# Stepwise mutation of a nanobody against Callosobruchus maculatus thioredoxin

Target thioredoxin: MVTPVKGKEELESHLRSAGKKLVVVEFYASWCHTCQKMGQKFEEVKNEFPDVIFLKVDVDENVELSQEYEITNMPTYILFKRNEVVGSFTGNKVETLSKLITQKLLGQN

Starting nanobody: DVQLQESGGGLVQAGGSLRLSCAASGSISSFEAMGWWRQAPGKEREFVARIESGGKTKLADSVKGRFTISIDSAENTLALQMNRLKPEDTAVYYCFAGSGRMYWGQGTQVTVSS

Co-folded model of the target and the binder:
Amino acid sequence: MVTPVKGKEELESHLRSAGKKLVVVEFYASWCHTCQKMGQKFEEVKNEFPDVIFLKVDVDENVELSQEYEITNMPTYILFKRNEVVGSFTGNKVETLSKLITQKLLGQN
Amino acid sequence: DVQLQESGGGLVQAGGSLRLSCAASGSISSFEAMGWWRQAPGKEREFVARIESGGKTKLADSVKGRFTISIDSAENTLALQMNRLKPEDTAVYYCFAGSGRMYWGQGTQVTVSS
Repeated sequence: MVTPVKGKEELESHLRSAGKKLVVVEFYASWCHTCQKMGQKFEEVKNEFPDVIFLKVDVDENVELSQEYEITNMPTYILFKRNEVVGSFTGNKVETLSKLITQKLLGQN
Repeated sequence: DVQLQESGGGLVQAGGSLRLSCAASGSISSFEAMGWWRQAPGKEREFVARIESGGKTKLADSVKGRFTISIDSAENTLALQMNRLKPEDTAVYYCFAGSGRMYWGQGTQVTVSS
């Protein structure tokens, strides 16, 4: 199950503890219909990548985080490696998200 | 692109009432959600109220029983009725609308004097 995060400090704690592992953060809202559909698919992506850390952030509860990462459309996925943003994806195509994750596991150091 | 314009803010004594309005440049019925957030000086922006396209509403615990959120289809506006105002309600109030993409208004000041 994807871990919900509340607040900037909690997100940063997860990023620090991840070490070298890739972290994928989903920015979503409960009222967003596309987010509802993608949320189920995101759980399946988590199972596909057991060595990747998956988090989710509700933008209604985290307005300042959503502003910090310039989230304007949902769902948006931000990928982190070693506490740095290494990629992002906005949309509803789970295959595109999976390909991006694979790229960052294989190519980014 | 959608523009949101708040109105109805001002100065009011504690215990008083204000009604905020938010006009949208496009049809308000096209949004999945609309709502109000507020930000007091030195504080983070916080949730106040939301109404979803199906009519479901949510209010922050601090305003339940005092604030009511509604849509006026004839005027194409979102409204926030604020009753029994307290000094701690003093903030800039922001209109929000979402349909996958998120839109924010520029805010309207509400000041509640003791």

All structures were models, and all effects on binding were estimates that have not been tested in the laboratory. Numbering runs sequentially along each chain, not by an antibody scheme. Thioredoxin residues are marked "target", and all others belong to the nanobody.

The site combined target loop residues (Trp31, Cys32, Val59, Asp60 and Ile71 to Met74) with target helix residues (His33, Thr34, Val63 and Glu64). In the starting design, all three binding loops (CDR1 to CDR3) converged on target Trp31, CDR3 paired with the backbone of target Thr72 and Met74, and the framework met target Asp60, Val63 and Glu64. Each step mutated the current lead, meaning the best design so far.

Step 1. Gly100Glu added a side chain to a CDR3 residue whose backbone hydrogen-bonded to that of target Met74. Relative to the starting design, the mutation was predicted to favor complex formation, and the variant became the current lead. Glu100 kept the backbone bond while packing against and hydrogen-bonding to target Thr34. Pairing a carboxylate with this polar residue probably outweighed the loss of a backbone hydrogen bond between Arg45 and target Glu64.

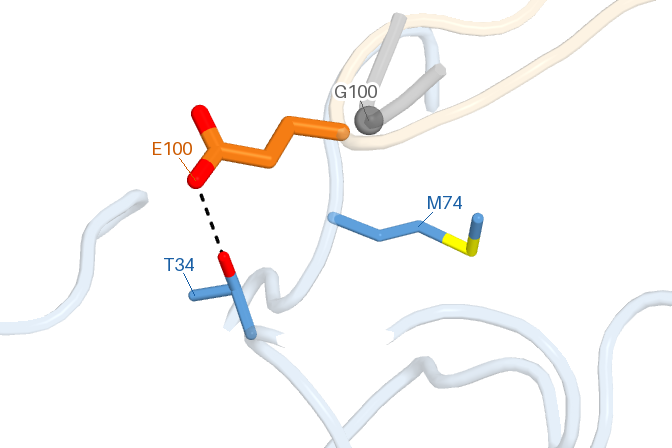
Gly100Glu is shown beside target Thr34 and Met74, with the old residue gray, the new side chain orange and target residues blue. Dashes in these pictures mark polar contacts in a single prediction; the text counts only contacts that most of the models share.

Step 2. Ala33Val/Ser99Glu changed a CDR1 alanine resting on target Trp31 and a CDR3 serine grazing target Trp31, Cys32 and Met74. In the models, the variant behaved as a severely compromised binder. Val33 still met target Trp31, as Met102 now did, and Glu99 brushed only that residue. Crowding was a plausible cause, but the two mutations' effects could not be separated.

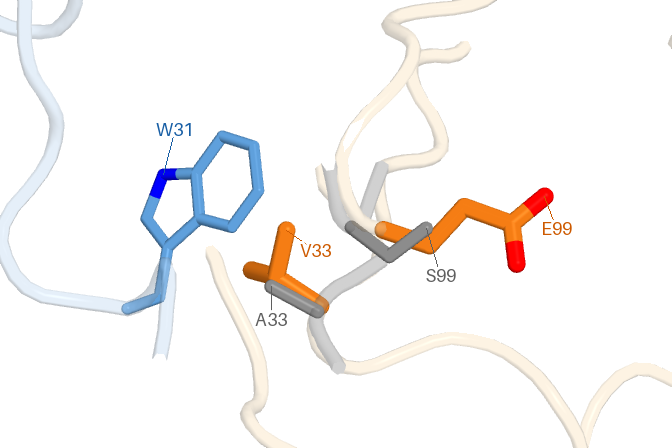
Ala33Val/Ser99Glu is shown with target Trp31.

Step 3. Ala33Trp/Arg50Ile replaced two residues lying against target Trp31, of which Arg50 in CDR2 also formed a salt bridge with target Asp60. The variant was dropped, as it was predicted to bind far worse. It could not be placed reliably on the target. Isoleucine cannot form the salt bridge and tryptophan needs much more room than alanine, so either could have contributed.

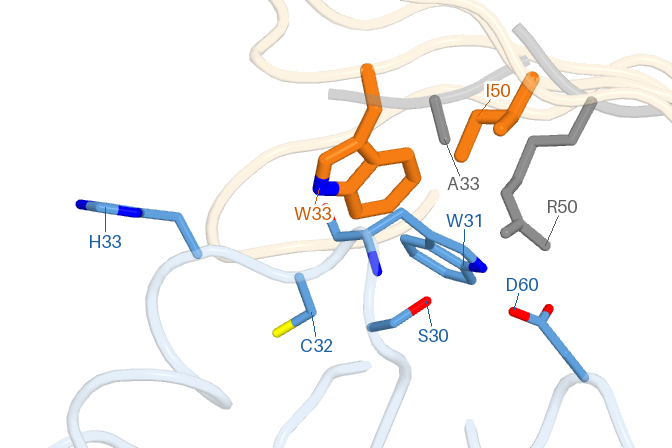
Ala33Trp/Arg50Ile is shown near target Trp31, His33 and Asp60.

Step 4. Gly98Gln/Ser99Ala altered two CDR3 residues that lightly touched target Trp31, with the serine also skimming target Cys32 and Met74. Following these mutations, predicted binding was greatly reduced. No dependable binding geometry emerged. Glutamine may have obstructed a loop shape that needed glycine, or the serine hydroxyl may have mattered.

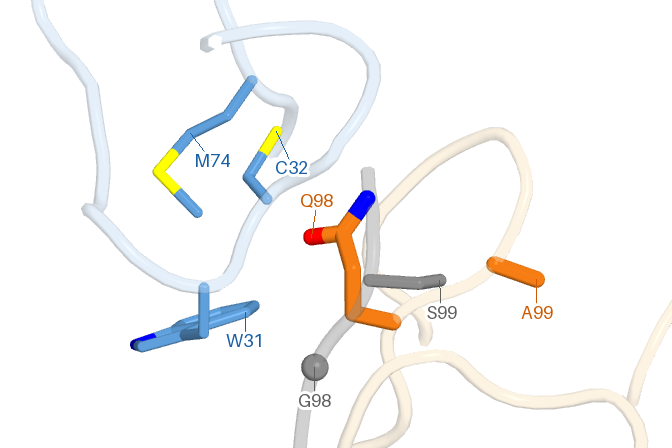
Gly98Gln/Ser99Ala is shown with target Trp31, Cys32 and Met74.

Step 5. Ser99Ile/Arg101Tyr changed the same serine and a CDR3 arginine that lay against target Asn73. With both in place, the target was expected to be engaged far worse than by the current lead. Tyr101 contacted target Thr72 and Asn73, Ile99 grazed target Trp31 and Cys32, and Glu32 gained contact with target Cys32. These added contacts did not explain the decline.

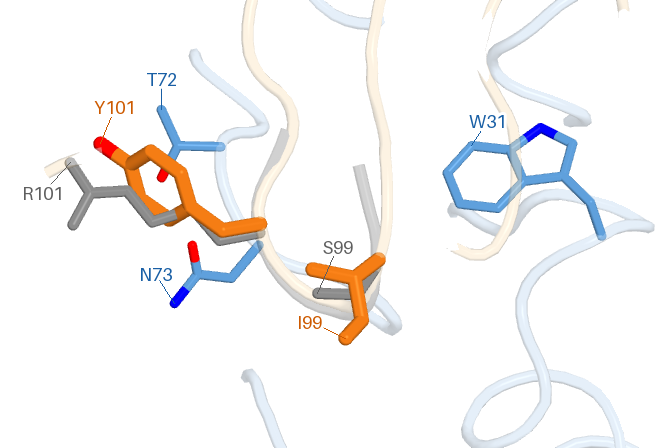
Ser99Ile/Arg101Tyr is shown with target Trp31, Thr72 and Asn73.

Step 6. Met102Trp enlarged a CDR3 residue nestled against target Ile71, Thr72 and Met74. Relative to the current lead, it was predicted to disfavor complex formation. Trp102 retained a backbone hydrogen bond to target Thr72 but exchanged contact with target Met74 for target Val59. Flexible methionine may have fitted this largely nonpolar patch better than a rigid ring.

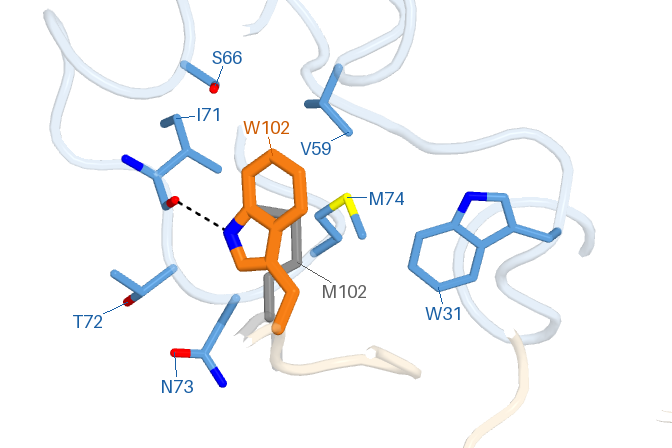
Met102Trp is shown among target residues including Val59, Ile71, Thr72 and Met74.

Step 7. Ala33Ile enlarged the alanine beside target Trp31. The variant behaved computationally as a much poorer binder. Ile33 still touched target Trp31, but Arg50 and Glu52 no longer did, and framework Trp37 lost contact with target Val63. The extra bulk probably disturbed the arrangement of neighboring side chains around the target's ring.

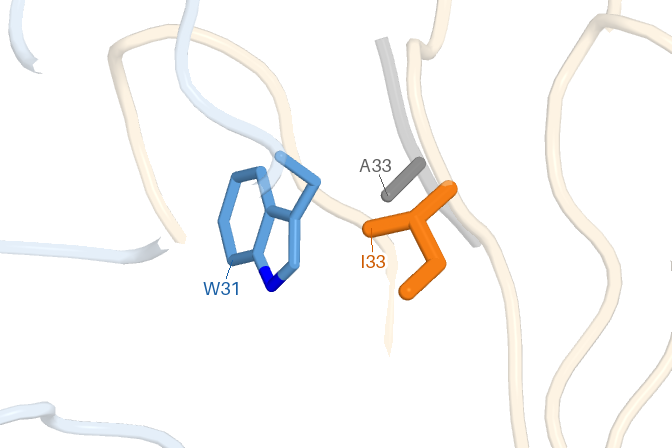
Ala33Ile is shown with target Trp31.

Step 8. Ser99Gly removed the side chain of the residue grazing target Trp31, Cys32 and Met74. The variant was set aside, with weaker predicted binding. Gly99 brushed only target Trp31, while Glu100 lost its hydrogen bond and packing with target Thr34 and gained a backbone hydrogen bond to target Asn73. Serine may therefore have helped hold the loop so that Glu100 reached its partner.

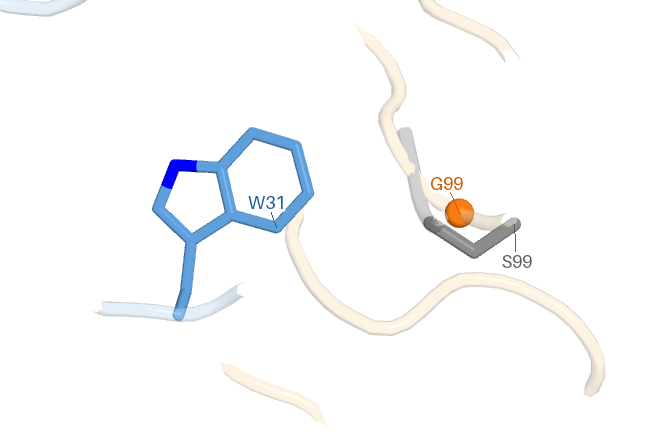
Ser99Gly is shown with target Trp31.

Step 9. Phe96Val/Ser99Arg replaced a CDR3 ring that packed against target Trp31, along with the lightly contacting serine. Following this pair, computed binding fell sharply. The complex was too uncertain for contacts to be assigned. Lost aromatic packing and the bulk or charge of arginine were each possible causes.

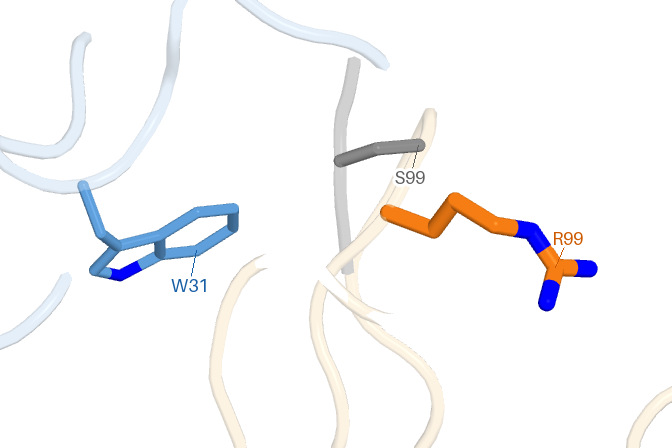
Ser99Arg is shown with target Trp31.

Step 10. Ala33Asp/Gly98Trp changed two small residues, the first resting on target Trp31 and the second just reaching it. With these in place, the target was predicted to be engaged much more weakly than by the current lead. No reliable placement was found. A charge beside the target's ring, or a bulky group where glycine had been, may have been hard to accommodate.

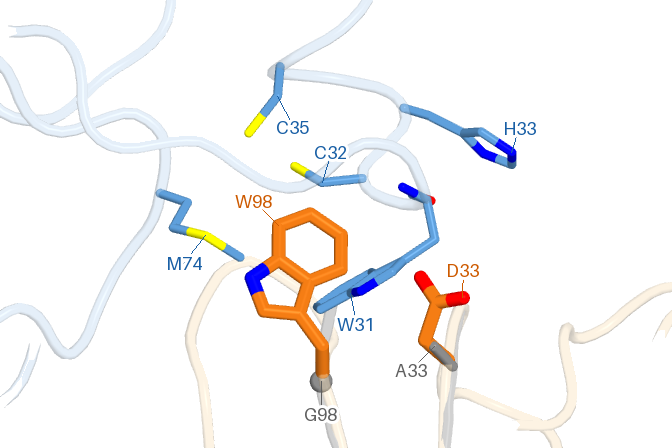
Ala33Asp/Gly98Trp is overlaid on the current lead's pose near target Trp31, Cys32, His33 and Met74.

Step 11. Ala33Phe/Phe96His altered two packing partners of target Trp31. Relative to the current lead, the pair appeared to disfavor complex formation in the models. Phe33 and Met102 touched target Trp31, but His96 made no consistent contact and Trp37 lost target Val63. The penalty was smaller than with Ala33Ile, perhaps because the new ring partly stood in for Phe96, so size alone did not account for the effects at position 33.

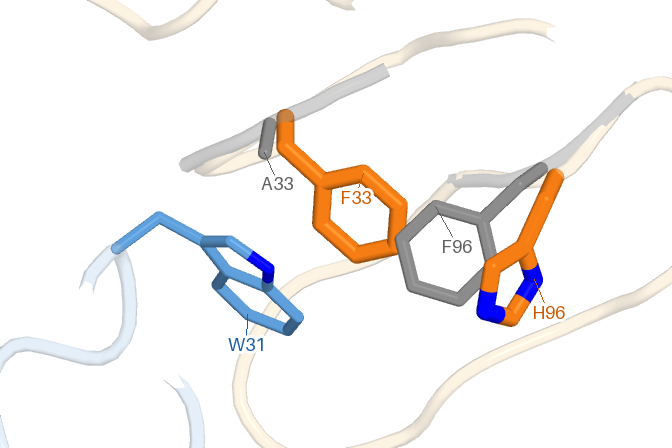
Ala33Phe/Phe96His is shown with target Trp31.

Step 12. Glu52Tyr/Ser53Asp changed a CDR2 glutamate lying against target Trp31 and a serine with no consistent target contact. The variant behaved as an improved binder in the predictions and became the current lead. Tyr52 packed against target Trp31, and Asp53 just reached target His33. An aromatic ring plausibly suited tryptophan better than a carboxylate did, although neither mutation was tested alone.

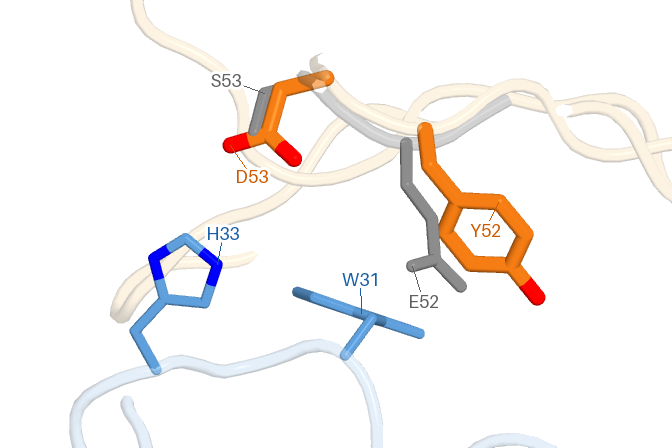
Glu52Tyr/Ser53Asp is shown with target Trp31 and His33.

Step 13. Ile28Leu/Glu32Asp altered CDR1, where Ile28 had no stable target contact and Glu32 lay against target His33, hydrogen-bonding to its backbone and side chain. The variant was kept as the current lead, with better predicted binding. Leu28 stayed out of the interface, while Asp32 retained the bond to the backbone and packed against target Trp31 and His33. Asp53 now hydrogen-bonded to target His33, and Met102 reached target Trp31. The shorter acid may have let two loops share the histidine, though a contribution from Leu28 could not be excluded.

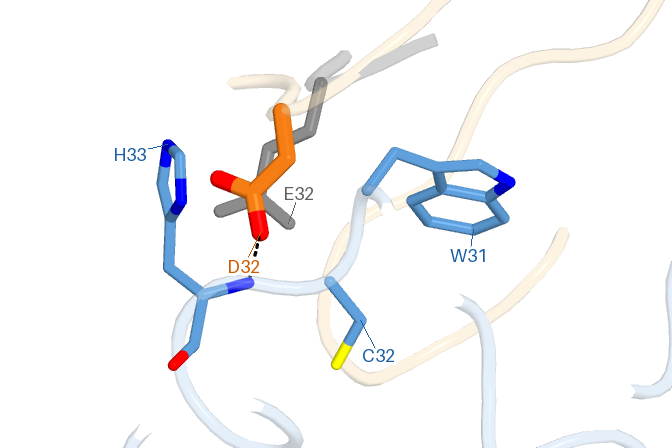
Glu32Asp is shown with target Trp31, Cys32 and His33.

Step 14. Gly98Arg placed a long, charged side chain where glycine had skimmed target Trp31. Following this mutation, predicted binding was greatly reduced. As with the variants carrying glutamine or tryptophan here, no dependable complex emerged. The position probably lacked room for these side chains or needed a backbone shape that glycine allows.

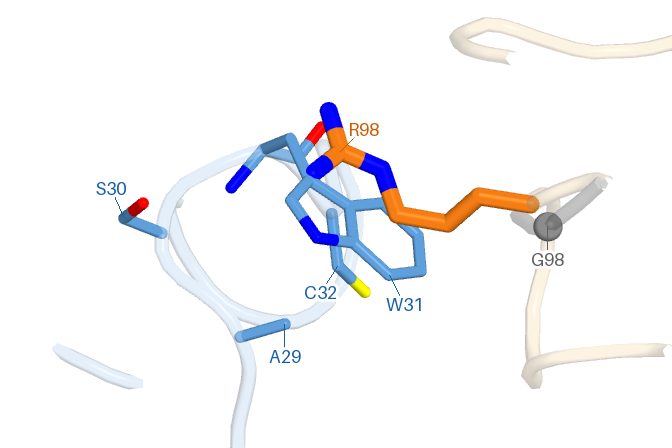
Gly98Arg is overlaid on the current lead's pose near target Ala29, Ser30, Trp31 and Cys32.

Step 15. Arg50Lys/Ser99Tyr replaced the arginine linking target Trp31 and Asp60 and the serine grazing target Trp31, Cys32 and Met74. With both in place, modeled engagement of the target was far worse than for the current lead. Lys50 kept the salt bridge and Tyr99 the light contacts, but neither Lys50 nor Met102 packed against target Trp31. Arginine's flat guanidinium group may have offered more than charge, although the tyrosine could equally have been responsible.

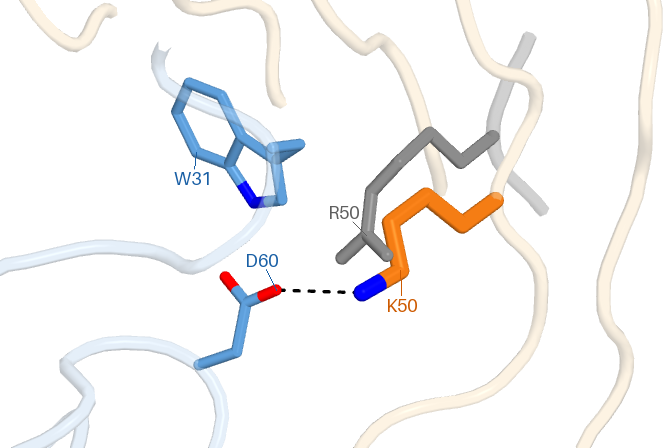
Arg50Lys is shown with target Trp31 and Asp60.

Step 16. Ser99Asp introduced a charge where serine brushed target Trp31, Cys32 and Met74. Relative to the current lead, it was predicted to disfavor complex formation. The contacts were unchanged and offered no explanation, though a carboxylate may have been poorly suited to these mostly nonpolar neighbors.

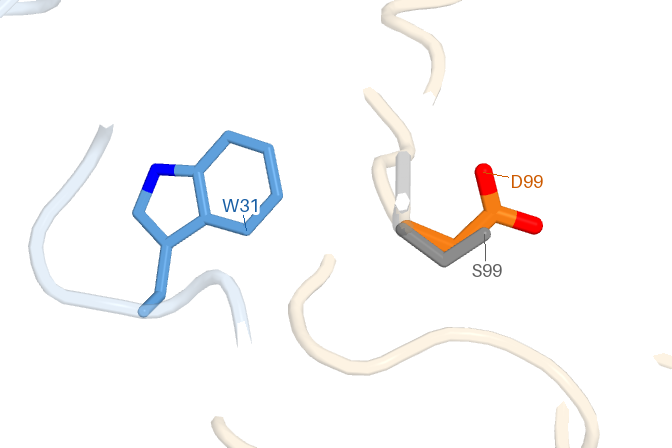
Ser99Asp is shown with target Trp31.

The best design came from step 13. It carried Ile28Leu/Glu32Asp/Glu52Tyr/Ser53Asp/Gly100Glu, had a confidently modeled interface and was predicted to bind far better than the starting nanobody.

Final nanobody: DVQLQESGGGLVQAGGSLRLSCAASGSLSSFDAMGWWRQAPGKEREFVARIYDGGKTKLADSVKGRFTISIDSAENTLALQMNRLKPEDTAVYYCFAGSERMYWGQGTQVTVSS

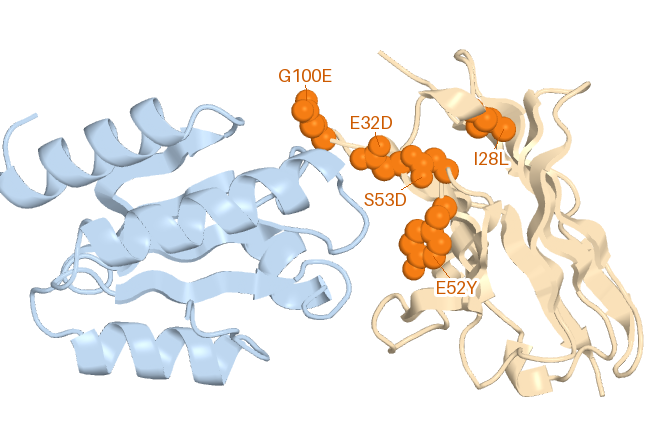
The final complex is shown with the target pale blue, the nanobody pale orange and side chains that differ from the start as orange spheres.

Overall, the predictions favored enclosing target Trp31 with small Ala33, aromatic Tyr52 and Phe96, and Arg50, which also paired with target Asp60. They favored acidic hydrogen-bond acceptors facing the adjacent helix: Glu100 at target Thr34, and Asp32 and Asp53 at target His33. Of the retained mutations, only Gly100Glu was assessed alone. Flexible, nonpolar Met102 covered target Ile71, Thr72 and Met74, alongside backbone pairing from positions 100 and 102.

The predictions argued against tryptophan at position 102 and against replacing Ala33, Gly98 or Ser99, even though the last two made only faint contact with the target. Variants lacking Arg50 or Phe96 also fared worse, but each carried a second mutation at one of those sensitive small residues.